Mutations in an antibody Fv against ArsR

The target was the regulatory protein ArsR from the Bacillus cereus group.

Target sequence: MKNLEKYRGFADKLEDFADKLKIMAHPDRLRILNLLMEGDSKNGKQIYKELNMAQSTLSQHLTKLRMHQLIYGRRKGVEIYYDINDSLVCKVIGILSEDSSKKKAV

Starting Fv, numbered sequentially along each chain: VH: QVELVQSGAEVKKPGESLKISCKGSGYTFFNGIIGWVRQAPGKGLEWMGEIKSRSGDTEYSPSFQGQVTISADKSISTAYLQWSSLKASDTAMYYCARRLRLLYYFDYWGQGTLVTVSS VL: DIALTQPASVSGSPGQSITISCTGTSSDVGDLDPVSWYQQHPGKAPKLMIYEDSNRPSGVSNRFSGSKSGNTASLTISGLQAEDEADYYCSSRDTSNNHVVFGGGTKLTVL

Structure prediction before any mutation:
Amino acid sequence: MKNLEKYRGFADKLEDFADKLKIMAHPDRLRILNLLMEGDSKNGKQIYKELNMAQSTLSQHLTKLRMHQLIYGRRKGVEIYYDINDSLVCKVIGILSEDSSKKKAV
Amino acid sequence: QVELVQSGAEVKKPGESLKISCKGSGYTFFNGIIGWVRQAPGKGLEWMGEIKSRSGDTEYSPSFQGQVTISADKSISTAYLQWSSLKASDTAMYYCARRLRLLYYFDYWGQGTLVTVSS
Amino acid sequence: DIALTQPASVSGSPGQSITISCTGTSSDVGDLDPVSWYQQHPGKAPKLMIYEDSNRPSGVSNRFSGSKSGNTASLTISGLQAEDEADYYCSSRDTSNNHVVFGGGTKLTVL
């Protein structure tokens, strides 16, 4: 969990949320996050093969996601393994994975 | 619409095996964690354990470690709870419920499977 | 290991407000992890009413509210109605092992 969020006011949280949403607002970055959402950390080779994404394109997206702390990288031997580090990502991907036309009393 | 549909009620004798199921639909099954929750007659909710739908990694409550096996078949979006040898004390309602990674609340629940074990 | 303690029962009359408590045991000064609340009518599956201490899912009445202070979370139901008669469970993460824990449950009776 993000301890930093305990100390922010609501206005500060909205700016932080908007920044994170802007970074997620790309089809390729959503595909990467969805793949990572599925549980296991993955290295770059696993990600680009699974998503059929060019390595240079993947690298740019991974850099952007890492810079904004939506994912983190951990070195394991010669490889870097990536995983989700932010609960907002999990909430957003969760909602997008459901029928978005579902409208109940809100 | 997210749904968790569980297999029907079971009446069993001590010593018999049993495998009950929980089928998810209306969401990407791989993005979910399926938890199993026991409720003995007239008692409260007890978390038994969970499975990460994609990796198959399981986690068990110490009270249930070695007592049950949690598994999943990703190809049909189904999680399972199974006993190799039922006891009368296994009589309970069993729920499956979904949570997401990093979020420790269950937003969707199955309808429950009543398991009755009596001689 | 964390245990969540709830009163066994609470009661109120239609139109009143009631509060159900959920107190965690903690070995340090750290806060109780985010708490969720579930409503269960007899013979039915639990339903998520509150998540992350105070958030209501879509479709849950604003008569239900949650709060947390220290190691005690509270569910408040205002304007009690007969349909609110149910069992209520709190839940949180045990940070030592990342297991989910439920409270013992509280039976709400509407008189």

All structures and binding effects described here were computed, and none is an experimental finding.

(1) With heavy-chain L102->V/Y108->R, binding was predicted to be far poorer than for the parent sequence, here the starting Fv. L102, in CDR-H3, had rested against target S87 and C90, while Y108 had touched and hydrogen-bonded to target E98. The mutant could not be placed reliably on the target, and the effects of the two mutations could not be separated.

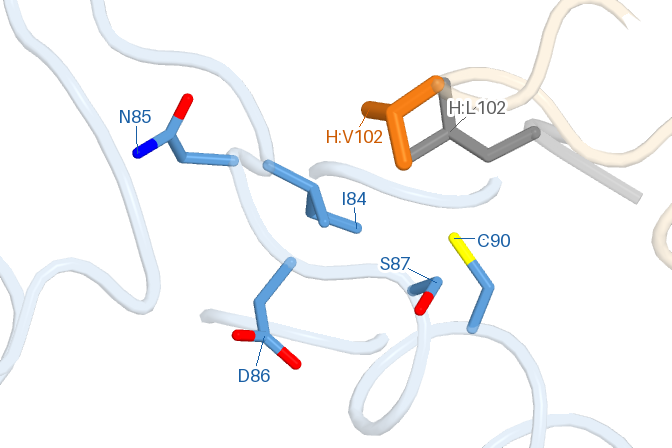
Heavy-chain L102->V is shown with the old side chain in gray, the new one in orange, and target I84, N85, D86, S87 and C90 in blue. Here and below, any dashes link polar atoms that lie close in one sampled model; the text goes by what most predictions agree on, which may be fewer bonds.

(2) Versus the parent sequence, heavy-chain L102->G bound far worse in the prediction. Glycine removed the side chain that had met target S87 and C90, and no dependable binding geometry emerged. Lost nonpolar contact and a more flexible loop were both plausible causes.

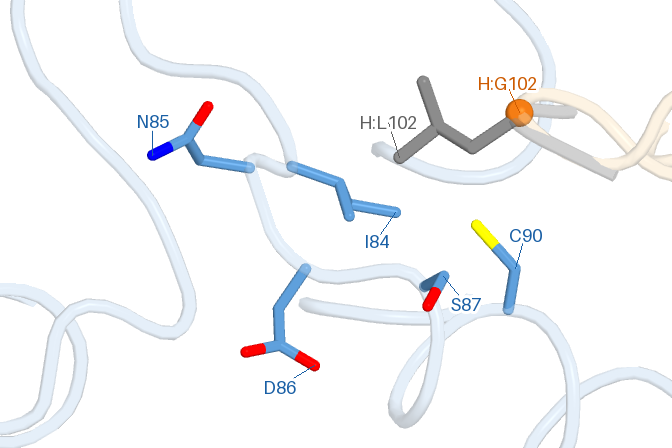
Heavy-chain L102->G is superimposed on the parent pose near target I84, S87 and C90.

(3) The heavy-chain R101->N/L103->F mutant was modelled as binding much less tightly than the parent sequence. R101 had formed a salt bridge with target D83, hydrogen-bonded to the target L36 backbone and touched G39; L103 had lain against target C90 and K91. The mutant's placement was uncertain, and either lost charge or added bulk could have been responsible.

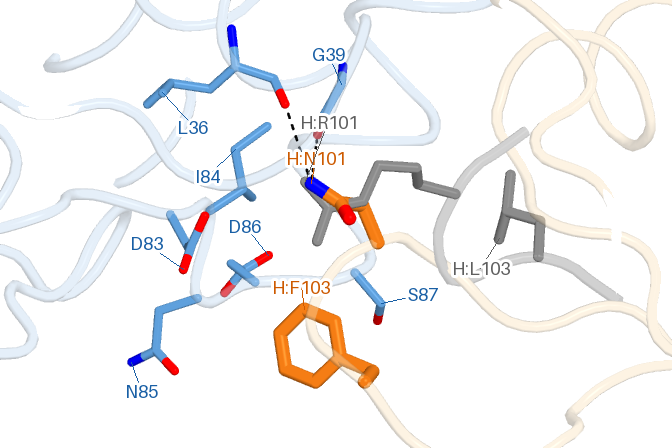
Heavy-chain R101->N/L103->F is shown with target L36, G39, D83 and S87.

(4) Under heavy-chain R101->F/light-chain E52->D, predicted affinity fell far below that of the parent sequence. Phenylalanine could not replace the salt bridge to target D83, and the shorter aspartate may have strained the one between light-chain E52 and target K91. No trustworthy complex was available to check either explanation.

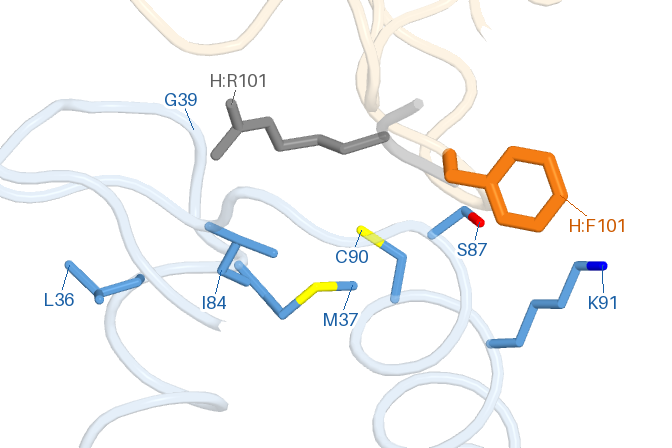
Heavy-chain R101->F is shown with target L36, M37, G39 and C90.

(5) Relative to the parent sequence, heavy-chain R101->G/L102->P was predicted to disfavor complex formation. The mutations replaced the side chains that had reached target D83 and C90, and adjacent glycine and proline may also have reshaped CDR-H3. The new contacts could not be assigned with confidence.

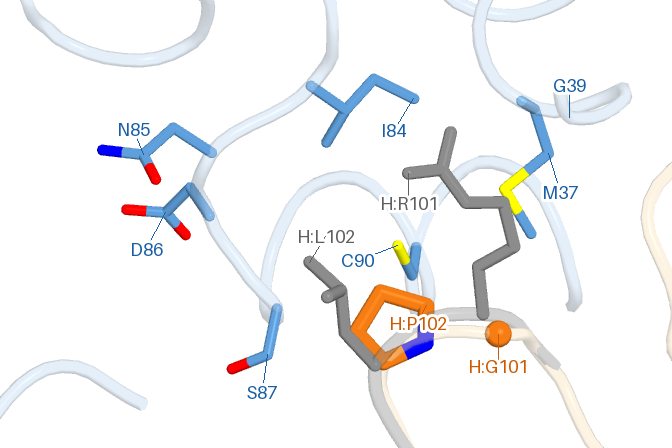
Heavy-chain R101->G/L102->P is superimposed on the parent pose near target M37, G39, I84 and C90.

(6) Carrying heavy-chain T28->L/light-chain S58->M, the Fv was expected to bind much like the parent sequence, which was retained. L28 settled against target S97, which threonine had only grazed, while light-chain position 58 made no lasting contact in either form. Elsewhere, gains including a salt bridge from heavy-chain K52 to target D40 may have been offset by losses, including the contacts of heavy-chain Y108 with target E98.

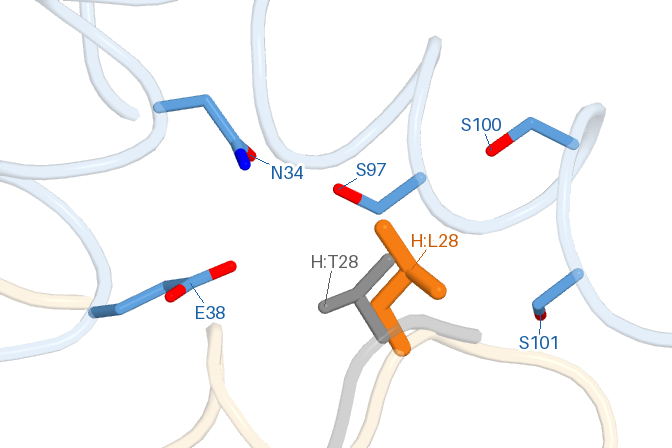
Heavy-chain T28->L is shown with target S97, S100 and S101.

(7) With heavy-chain N31->H, predicted binding was comparable to that of the parent sequence. In CDR-H1, histidine kept the hydrogen bond to target N34 and the contact with M37, adding a hydrogen bond to target S97 and packing against N34, I93 and S97. The broader contact did not explain the unchanged result, and the mutation was not retained.

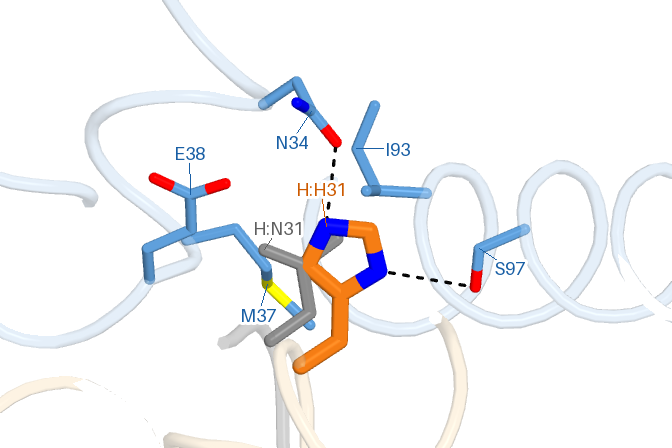
Heavy-chain N31->H is shown with target N34, M37, I93 and S97.

(8) Versus the parent sequence, heavy-chain R101->S was computed to bind far worse. Serine had neither the length nor the charge to pair with target D83, and the Fv found no well-defined position. Because this mutation stood alone, it tied the loss directly to heavy-chain position 101.

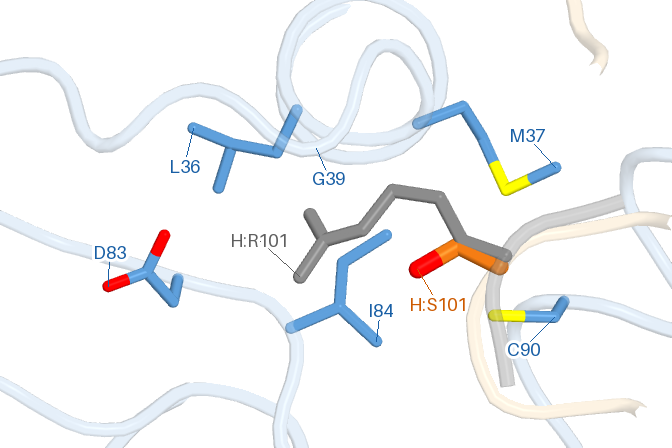
Heavy-chain R101->S is shown with target L36, G39 and D83.

(9) The heavy-chain R101->K mutant was predicted to bind far more tightly than the parent sequence, and replaced it. Lysine preserved the bonds to target D83 and the L36 backbone, added a hydrogen bond to the target G39 backbone, and lay against target M37 and C90. Its compact charged tip probably fitted better than arginine's broad guanidinium group. Heavy-chain K52 also gained a salt bridge to target D40, heavy-chain L102 reached target I84, and heavy-chain Y27 met target E98 as heavy-chain Y108 left it.

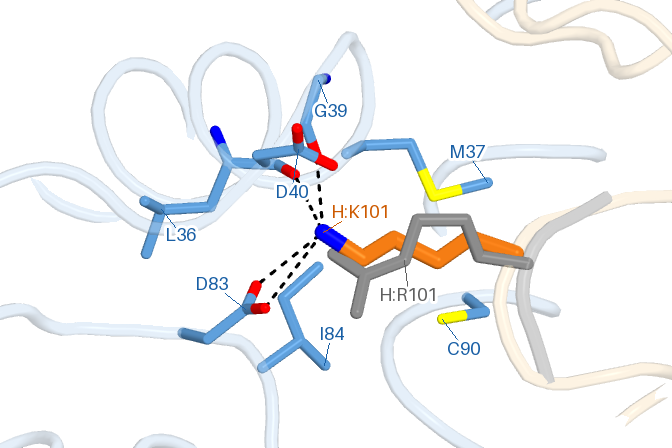
Heavy-chain R101->K is shown with target L36, M37, G39, D83 and C90.

(10) Under heavy-chain R54->H/K101->N, modelled affinity dropped sharply from that of the new parent sequence. In CDR-H2, H54 offered a hydrogen bond to target E38 in place of salt bridges to E38 and E50. N101 still reached target L36 and M37 but lost D83, G39 and C90. Removing positive charge opposite acidic residues was the likely cause, although neither site was isolated.

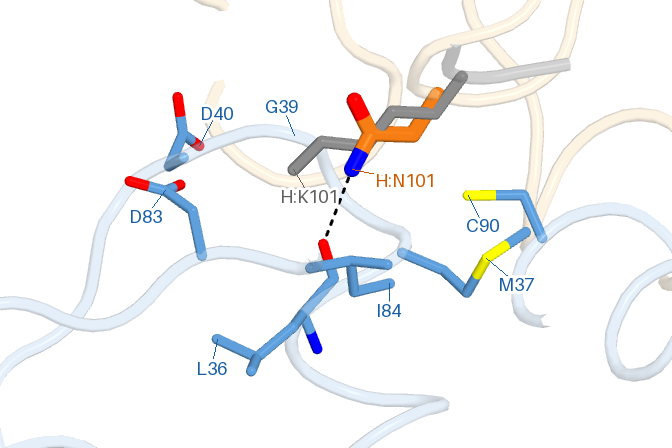
Heavy-chain K101->N is shown with target L36, M37, G39 and D83.

(11) Relative to the parent sequence, heavy-chain L102->W strongly disfavored the predicted complex. Leucine had fitted against target I84 and C90, where the indole ring may have been too large. The mutant gave no reliable arrangement in which to confirm crowding.

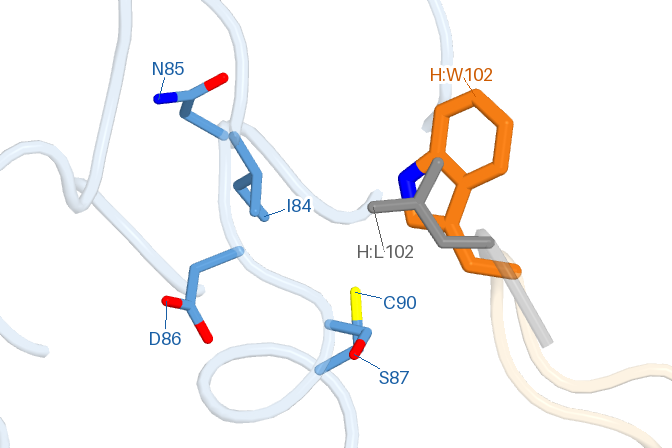
Heavy-chain L102->W is shown with target I84, S87 and C90.

(12) Carrying heavy-chain G26->N/L102->N, the Fv was expected to bind far worse than the parent sequence. N26 lost glycine's faint contact with target S97 and E98, while N102 kept target C90 but lost I84. The Fv shifted, and heavy-chain K52 parted from target D40. A polar amide was probably a poor substitute for leucine, though G26->N may have contributed.

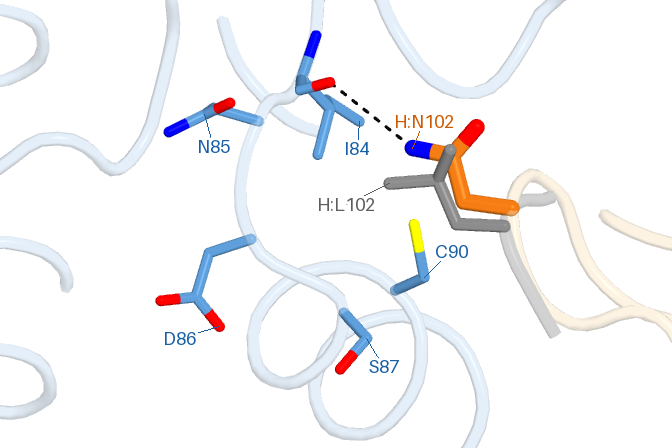
Heavy-chain L102->N is shown with target I84, N85 and C90.

(13) With heavy-chain Y27->H/R98->Y, binding was predicted to be much poorer than for the parent sequence. Position 27 exchanged its contact with target E98 for packing and a backbone hydrogen bond with target S101. Y98 lost arginine's salt bridge to target E98 and found no stable partner. Heavy-chain V2 also left that glutamate, suggesting that its release was costly.

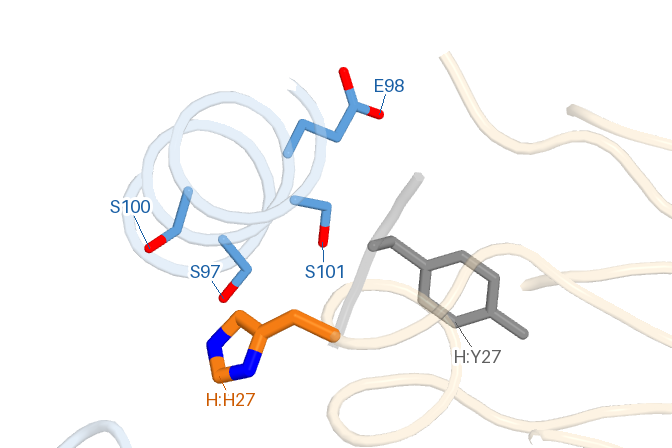
Heavy-chain Y27->H is shown with target S97, E98, S100 and S101.

(14) Versus the parent sequence, heavy-chain F30->T/N31->V bound better in the prediction, and both mutations were carried forward. T30 stayed against target E38 and added a hydrogen bond to it. V31 gave up the hydrogen bond to target N34 but extended its packing from target M37 to E38 and S97. Either the new hydroxyl or the broader packing could have supplied the gain.

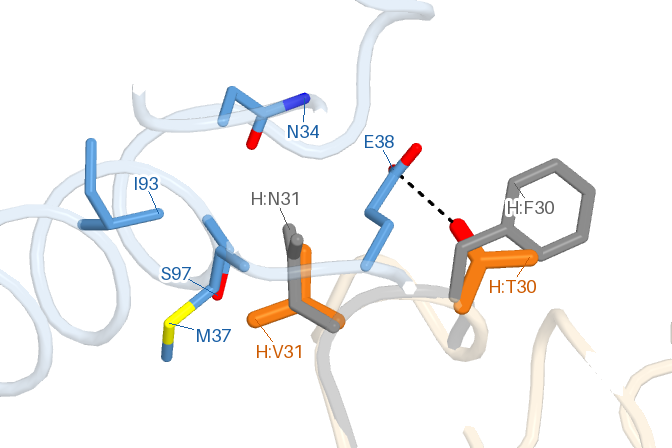
Heavy-chain F30->T/N31->V is shown with target N34, M37, E38 and S97.

(15) The heavy-chain L102->I/D107->H mutant was modelled as binding less tightly than the parent sequence. I102 kept target C90 but traded I84 for D86. H107 removed a negative charge near target E98, yet heavy-chain R98 lost its salt bridge there and hydrogen-bonded to target S97 instead. That loss, or isoleucine's different branching, may have outweighed any relief of repulsion.

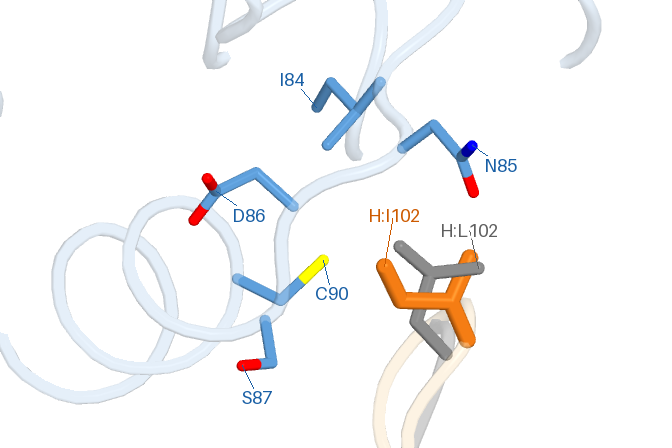
Heavy-chain L102->I is shown with target I84, D86 and C90.

(16) Under heavy-chain G32->F/D57->S, predicted affinity rose above that of the parent sequence, and both mutations were kept. Where glycine had made no steady contact, F32 covered target G94, a helix position whose lack of a side chain probably left room for the ring. S57 replaced a like-charge approach to target D40 with a hydrogen bond. Heavy-chain V31 and L100 also broadened their packing, while heavy-chain L103 left target C90. Neither mutation was tested alone.

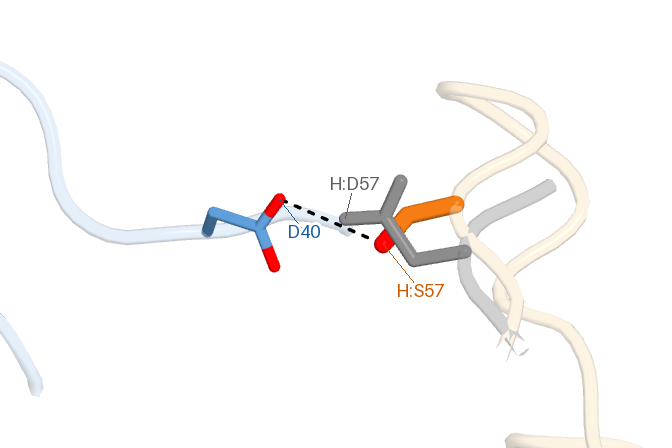
Heavy-chain D57->S is shown with target D40.

The best design overall carried heavy-chain F30->T/N31->V/G32->F/D57->S/R101->K and was predicted to bind far better than the starting Fv.

Final sequence: VH: QVELVQSGAEVKKPGESLKISCKGSGYTFTVFIIGWVRQAPGKGLEWMGEIKSRSGSTEYSPSFQGQVTISADKSISTAYLQWSSLKASDTAMYYCARRLKLLYYFDYWGQGTLVTVSS VL: DIALTQPASVSGSPGQSITISCTGTSSDVGDLDPVSWYQQHPGKAPKLMIYEDSNRPSGVSNRFSGSKSGNTASLTISGLQAEDEADYYCSSRDTSNNHVVFGGGTKLTVL

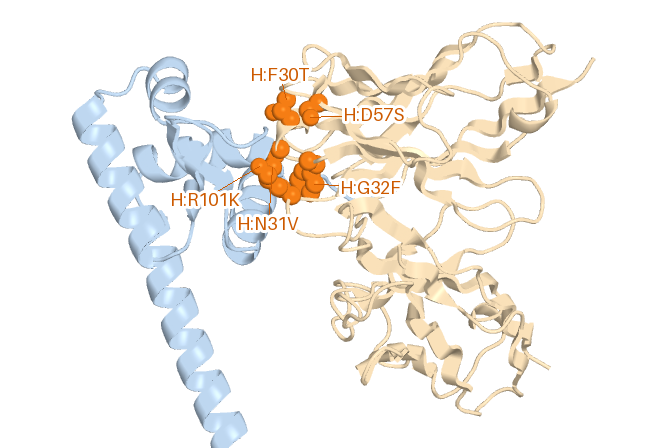
The whole final complex is shown with the target in pale blue, the Fv in pale orange, and side chains that differ from the start as orange spheres.

Overall, the predictions favored a binder that met the acidic residues of ArsR with positive or hydrogen-bonding side chains and covered the surface around target M37, C90 and G94 with nonpolar ones. The clearest preferences lay in CDR-H3: lysine at heavy-chain 101, paired with target D83, and leucine at heavy-chain 102, against target I84 and C90. Further salt bridges joined heavy-chain K52 to target D40, heavy-chain R54 to target E38 and E50, heavy-chain R98 to target E98, and light-chain E52 to target K91.

On the evidence of paired mutations, the predictions also favored small hydroxyl side chains at heavy-chain 30 and 57, and valine and phenylalanine at 31 and 32, complementing the packing of heavy-chain L100 and L103. They disfavored uncharged residues at heavy-chain 101, every tested mutant that replaced heavy-chain L102, and the pairs that removed heavy-chain R54 or R98. Additional contacts alone did not ensure better predicted binding.